Minibinder variants against an actinomycete polyketide cyclase family protein

The target is the polyketide cyclase / dehydrase and lipid transport protein from Actinomycetes.

Target sequence: MATVSVRQEFAQSPSALWAVVGDPAAAASWIPSVGSATMEGDVRHGVFTDGNPVRERIVAHDDENRTYTYEYVDGPLPLAECVSTIRVDAAGSGSVVSWDAEFTASGDDPAALEKDLEIGIGDIYRAALDEAGRLAQS

Starting binder sequence: LDDVMEMLQRLKYLNPEEKAAAFEEMKKVLIRYLKQELREQGKPSARLKFQIWLYNVPSNVFYIELAKKQ

Here is the predicted structure of the unmutated complex.
Amino acid sequence: MATVSVRQEFAQSPSALWAVVGDPAAAASWIPSVGSATMEGDVRHGVFTDGNPVRERIVAHDDENRTYTYEYVDGPLPLAECVSTIRVDAAGSGSVVSWDAEFTASGDDPAALEKDLEIGIGDIYRAALDEAGRLAQS
Amino acid sequence: LDDVMEMLQRLKYLNPEEKAAAFEEMKKVLIRYLKQELREQGKPSARLKFQIWLYNVPSNVFYIELAKKQ
């Protein structure tokens, strides 16, 4: 079981950040690697910008506490299991967004894959949070 | 590979638009190289497939992890 934890602080309010990151169906609006996303029940059907489909199940969504949790169902990443949580909290007069993933790799060399996944997922999360900050209203 | 190293040496002479174009060209060369390695191994490599995918989506993962990443 490997993990990725990304945290980023913002001058904008928690509500402003949650308006950007808090709707699972709107992933394509702020995650640069996601070209489109639609919901069918509790499953998000995404298409990455390279055309690869990805399916993720939203397992918990709490607007009051500004957090949601989802799990990887299938797609192009070498993941056997992956559970991810986005959370927005107040931090002084601004906010902090935490994006955490816990995962296992699927492939011949899981330990090497876990290291590659930590780097790649972390980079995708950070790039997305940079974009969320650009989109969020004060 | 040698093409990518030559492009790296020229980066300091480029404006931001030229740097962006150079990075995109370096990614294309690296993807081509990784696909060649995948074919030469003669079997699926989840690691190489993931690296190829990662270079084909918007990301800041350095495909040039050579001396510059340290």

All structures and binding effects here are computed estimates, untested by experiment.

1. Should we expect Trp53His to boost the starting binder's affinity? Prediction: No, expect a large decline. Trp53, on binder helix 3, rests against the target's Phe48, Pro76, Leu77 and Ile124. With histidine, the binder cannot be placed reliably. The smaller, more polar ring probably covers this hydrophobic patch poorly. The starting design remains the baseline.

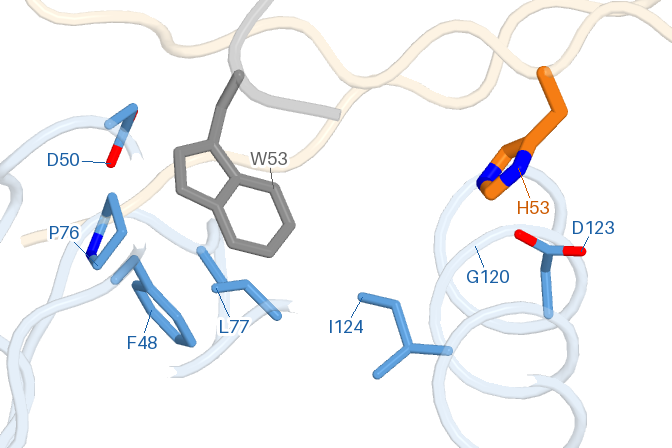
Trp53His overlaid on the baseline's pose, with the old side chain gray, the new one orange and target residues, including Phe48, Pro76, Leu77 and Ile124, blue. Dashes in these pictures mark polar contacts in a single prediction; the text goes by what most predictions agree on, which may be fewer bonds.

2. What does Asn60Tyr do to binding? Prediction: It greatly enhances it. On helix 3, Asn60 makes a backbone hydrogen bond to target Asp123, whereas tyrosine both hydrogen bonds to that residue and lies against it. Binder Pro58 and Val61 lose contacts, but helix 1 joins the interface: Met5 meets target Asp116 and Ile119, and Gln9 meets Ile119. The benefit may owe as much to this wider footprint as to the ring itself. This design becomes the baseline.

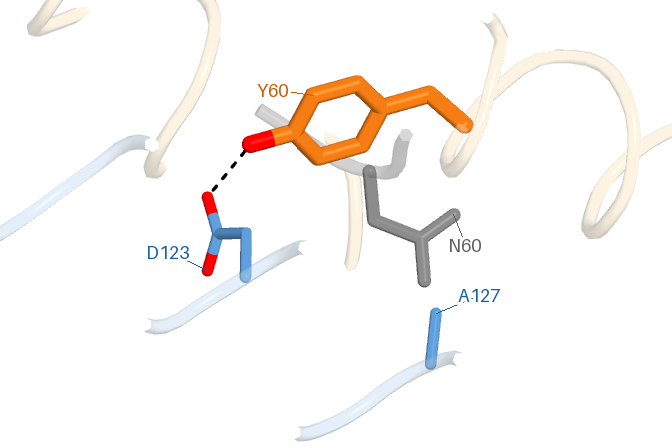
Asn60Tyr with target Asp123 and Ala127.

3. Which binds more tightly, Met5Val/Pro58Phe/Phe62Trp or the baseline? Prediction: The baseline does. Val5 only grazes target Asp116 and Ile119, where methionine sits snugly. On helix 3, Phe58 trades proline's faint touch on target Thr49 for Asp123 and Ile124, while Trp62 loses phenylalanine's contact with target Pro32. The whole binder also moves, making the effects hard to separate. None of these mutations is kept.

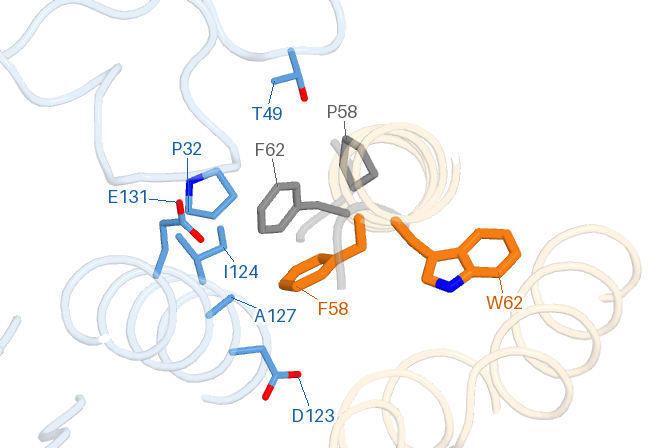
Pro58Phe/Phe62Trp with target residues including Pro32, Thr49, Asp123 and Ile124.

4. How does the design with Met5Val alone bind compared with the baseline? Prediction: Much more weakly. Position 5 loses its hold on target Asp116 and Ile119, probably because short, branched valine lacks methionine's reach. The milder decline in design 3 suggests that its other mutations together offset some of this cost. Met5 stays.

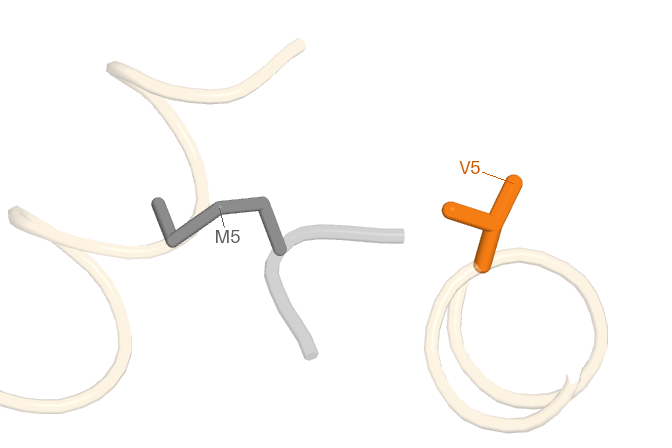
Met5Val, with the baseline overlaid on the new pose and no target residue near enough to show.

5. Does Phe62Ile make the binder less sticky toward the target? Prediction: Yes, much less sticky. Phe62 leans on target Pro32, but isoleucine finds no lasting partner. Although binder Pro58 picks up target Pro32 and Ser33, Met5 and Gln9 on helix 1 lose their contacts. The phenyl ring may help seat the binder so that both helices engage, and it is retained.

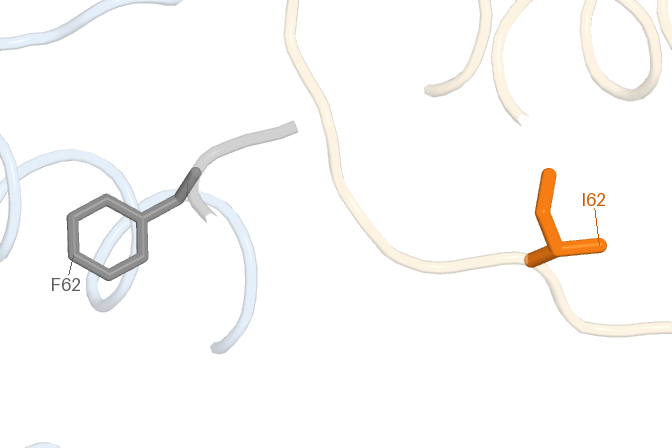
Phe62Ile, with the baseline superimposed on the new pose and no target residue within drawing range.

6. Is binding preserved with Pro58Lys? Prediction: Preserved and improved. Proline brushes target Thr49, and lysine only brushes target Asp123. Nearby, binder Tyr60 gains contact with Thr49, and binder Val61 with target Pro32. Removing proline may let helix 3 settle better, and a positive charge suits the neighboring aspartate, though neither explanation is certain. Pro58Lys joins Asn60Tyr in the baseline.

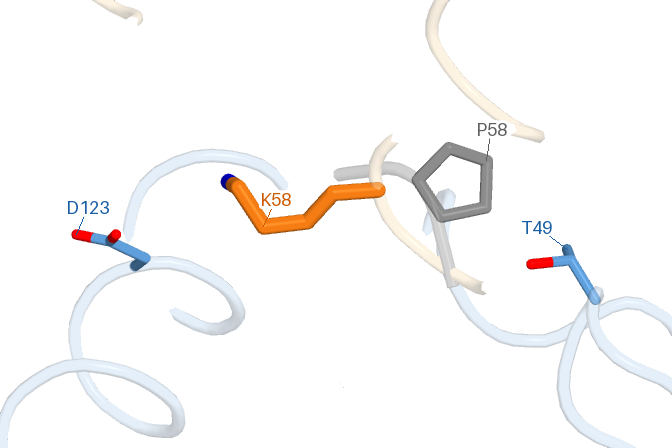
Pro58Lys with target Thr49 and Asp123.

7. Should we expect Ala46Lys to boost binding? Prediction: No, expect about the same affinity. Ala46, on helix 3, touches target Leu113. Lysine instead lies against target Ser106 and hydrogen bonds to it, including its backbone. These polar bonds may merely repay the cost of shedding water and giving up a hydrophobic contact. The baseline keeps alanine.

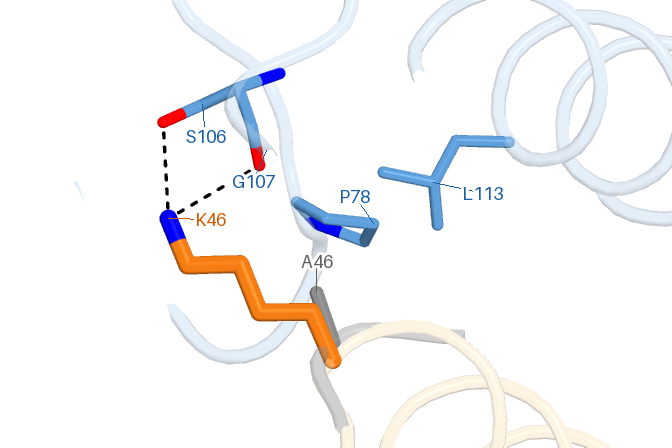
Ala46Lys with target Pro78, Ser106, Gly107 and Leu113.

8. What does Leu8Arg/Trp53Ile/Tyr60Gln do to binding? Prediction: It severely impairs it. Trp53 spans target Phe48, Asn52, Pro76, Leu77 and Ile124, of which isoleucine retains only Pro76. Position 8 on helix 1 still skims target Asp123, and position 60 still meets target Thr49, but binder Gln51 loses its hydrogen bond to target Asp116. The smaller side chain at 53 is a plausible cause, though this design does not isolate it. The baseline stands.

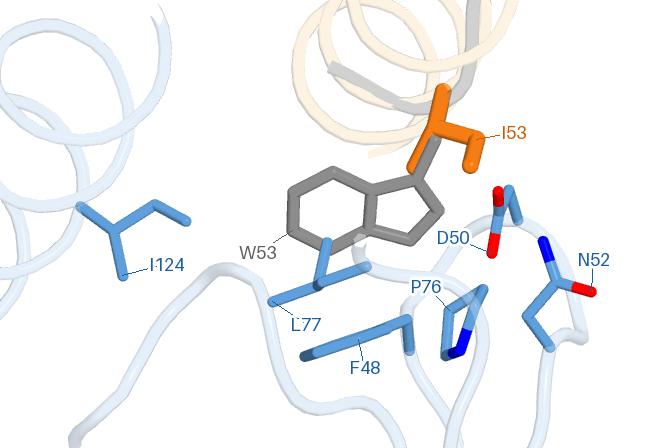
Trp53Ile with target residues including Phe48, Asn52, Pro76, Leu77 and Ile124.

9. Which binds more tightly, Arg47His or the baseline? Prediction: The baseline, by a wide margin. Either side chain at this helix 3 position lies against target Ala112, Leu113 and Asp116, but arginine's salt bridge to Asp116 becomes a hydrogen bond with histidine. Binder Ala46 also leaves Leu113. Histidine is shorter and mostly neutral, so charge and reach seem important here. Arg47 stays.

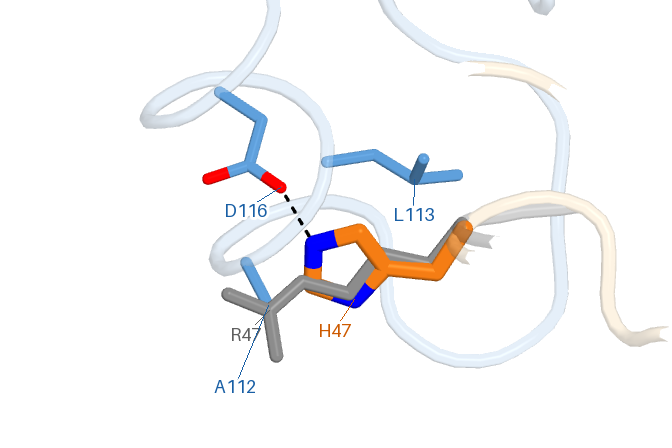
Arg47His with target Ala112, Leu113 and Asp116.

10. How does Phe50Leu bind compared with the baseline? Prediction: About as tightly. Phe50, on helix 3, contacts target Leu77, Pro78, Asp116 and Leu117, and leucine keeps all but Leu77. A sizable hydrophobic side chain appears sufficient, even without an aromatic ring. The mutation is not carried forward.

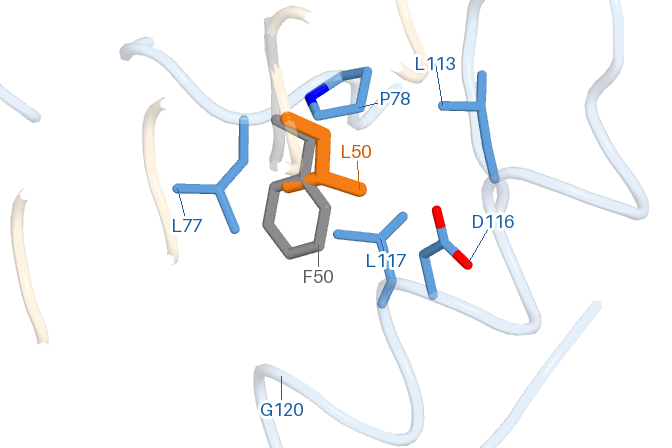
Phe50Leu with target residues including Leu77, Pro78, Asp116 and Leu117.

11. Does Leu8Val/Ala46Tyr/Tyr60Phe make the binder less sticky? Prediction: Yes, far less sticky. Val8 loses leucine's light touch on target Asp123, while Tyr46 keeps target Leu113 and adds Gly107. Phe60, lacking tyrosine's hydroxyl, moves from target Thr49 to Pro32. Binder Met5 and Gln9 disengage, which may outweigh new contacts along helix 3, but no single mutation can be blamed. The baseline is unchanged.

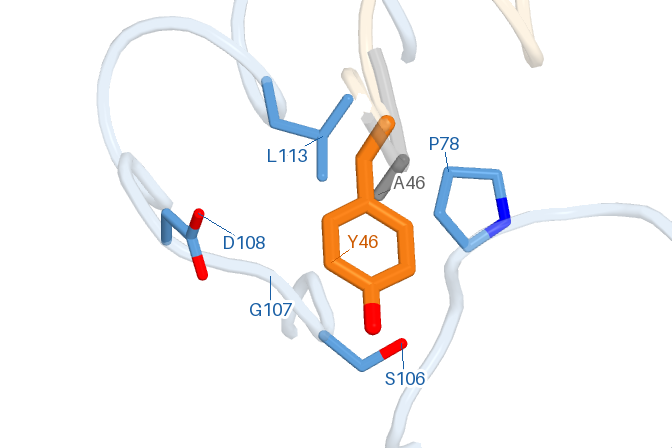
Ala46Tyr with target residues including Ser106, Gly107 and Leu113.

12. Is binding preserved with Leu8Arg/Asn56Glu/Val61Ile? Prediction: No, it is sharply reduced. Arg8 loses the marginal contact with target Asp123. On helix 3, Ile61 keeps target Pro32 and adds Ala127, while Glu56 sits against target Asp50, as asparagine does. Repulsion between these acids could contribute, as could the accompanying loss of the binder's Met5 and Gln9 contacts. None of the mutations is kept.

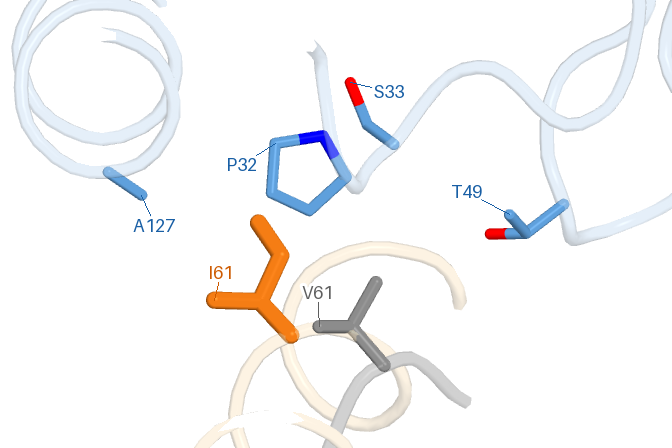
Val61Ile with target Pro32, Ser33, Thr49 and Ala127.

13. Should we expect Trp53Val to boost binding? Prediction: No, expect a steep decline. Valine sustains none of tryptophan's contacts with target Phe48, Asn52, Pro76, Leu77 and Ile124, and the binder changes position. Together with the histidine and isoleucine designs, this suggests that the patch needs a broad nonpolar surface, which the smaller side chains cannot supply. Trp53 stays.

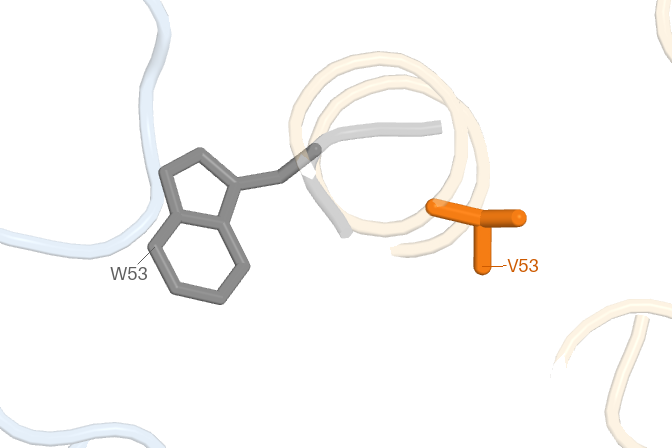
Trp53Val, with the baseline overlaid on the new pose and no target residue near enough to show.

14. What does Pro16Asp/Ser59Lys/Tyr60Asn do to binding? Prediction: It enhances it. Asn60, the starting residue, keeps tyrosine's contact with target Thr49 and adds a hydrogen bond to its backbone, while binder Lys58 settles against target Asp123. Positions 16 on helix 2 and 59 on helix 3 have no persistent target partner before or after, so contacts do not explain any part they play. Credit belongs to the set, but tyrosine at 60 is evidently dispensable in this background. All three mutations enter the baseline.

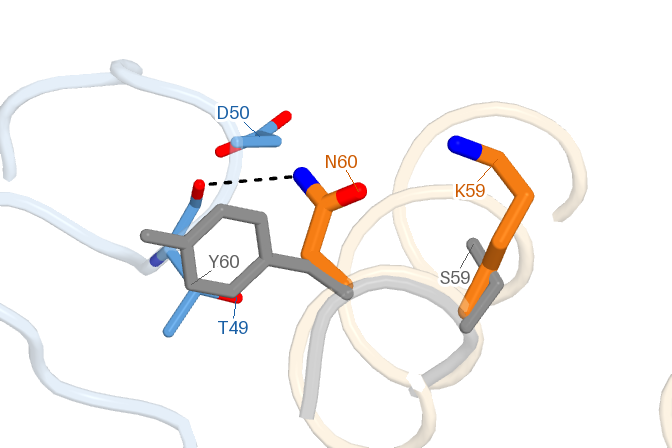
Ser59Lys/Tyr60Asn with target Thr49 and Asp50.

15. Which binds more tightly, Met26Ile or the baseline? Prediction: Neither; they look equivalent. Position 26, on helix 2, makes no consistent contact with the target as either residue. Exchanging hydrophobic side chains here seems to be tolerated, and the baseline keeps methionine.

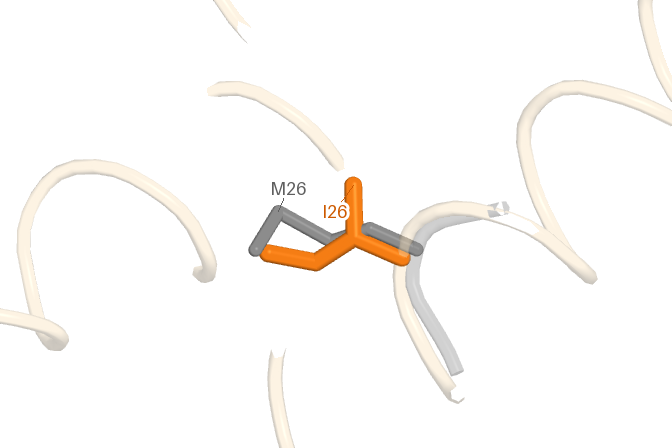
Met26Ile, with no target residue within drawing range.

16. How does Gln9Met/Ala46Tyr/Val57Tyr bind compared with the baseline? Prediction: Much more weakly. Position 9 still meets target Ile119, while Tyr46 leaves target Leu113 for Ser106 and Gly107. On helix 3, Val57 touches target Ser33 and Asp50 and makes a backbone hydrogen bond to Thr49; tyrosine keeps only Ser33 and adds Ile124. Binder Val61 also loses target Pro32. A bulky ring at 57 may disturb the fit against these target loops, though its effect is not isolated. The baseline stands.

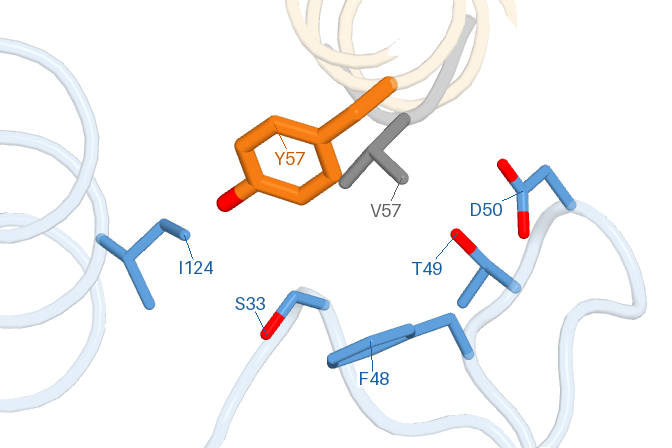
Val57Tyr with target Ser33, Phe48, Thr49, Asp50 and Ile124.

The best overall is design 14, predicted to bind far better than the start and modeled with a confident interface. Since position 60 returns to asparagine, its net mutations are Pro16Asp/Pro58Lys/Ser59Lys.

Final binder sequence: LDDVMEMLQRLKYLNDEEKAAAFEEMKKVLIRYLKQELREQGKPSARLKFQIWLYNVKKNVFYIELAKKQ

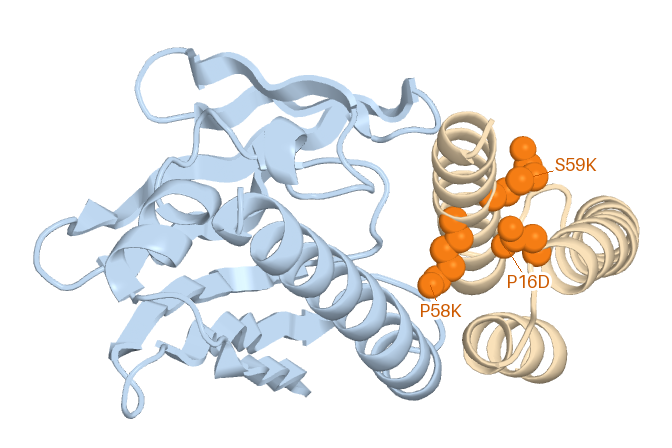
The final complex, with the target pale blue, the binder pale orange and the side chains of Pro16Asp/Pro58Lys/Ser59Lys as orange spheres.

The predictions favor an interface carried by binder helix 3. It needs tryptophan at 53 to cover target Phe48, Pro76, Leu77 and Ile124, with a hydrophobic residue at 50, either phenylalanine or leucine. Polar partners meet the target's aspartates: in the final model, binder Arg47 forms a salt bridge and Gln51 a hydrogen bond with Asp116, while binder Lys58 forms a salt bridge with Asp123. The binder's Ala46, Leu54, Val57 and Val61 supply the surrounding nonpolar contacts, and phenylalanine is preferred at 62. Position 60 suits a hydrogen-bonding side chain, tyrosine or asparagine depending on the rest of the sequence. On helix 1, the long side chains of Met5 and Gln9 extend the interface over target Ile119.

The predictions argue against shrinking binder Trp53, replacing Arg47 with histidine, putting valine at 5 or isoleucine at 62, and making changes that disengage helix 1. An acid at 56 and tyrosine at 46 or 57 also warrant caution, though that evidence comes only from combined mutations.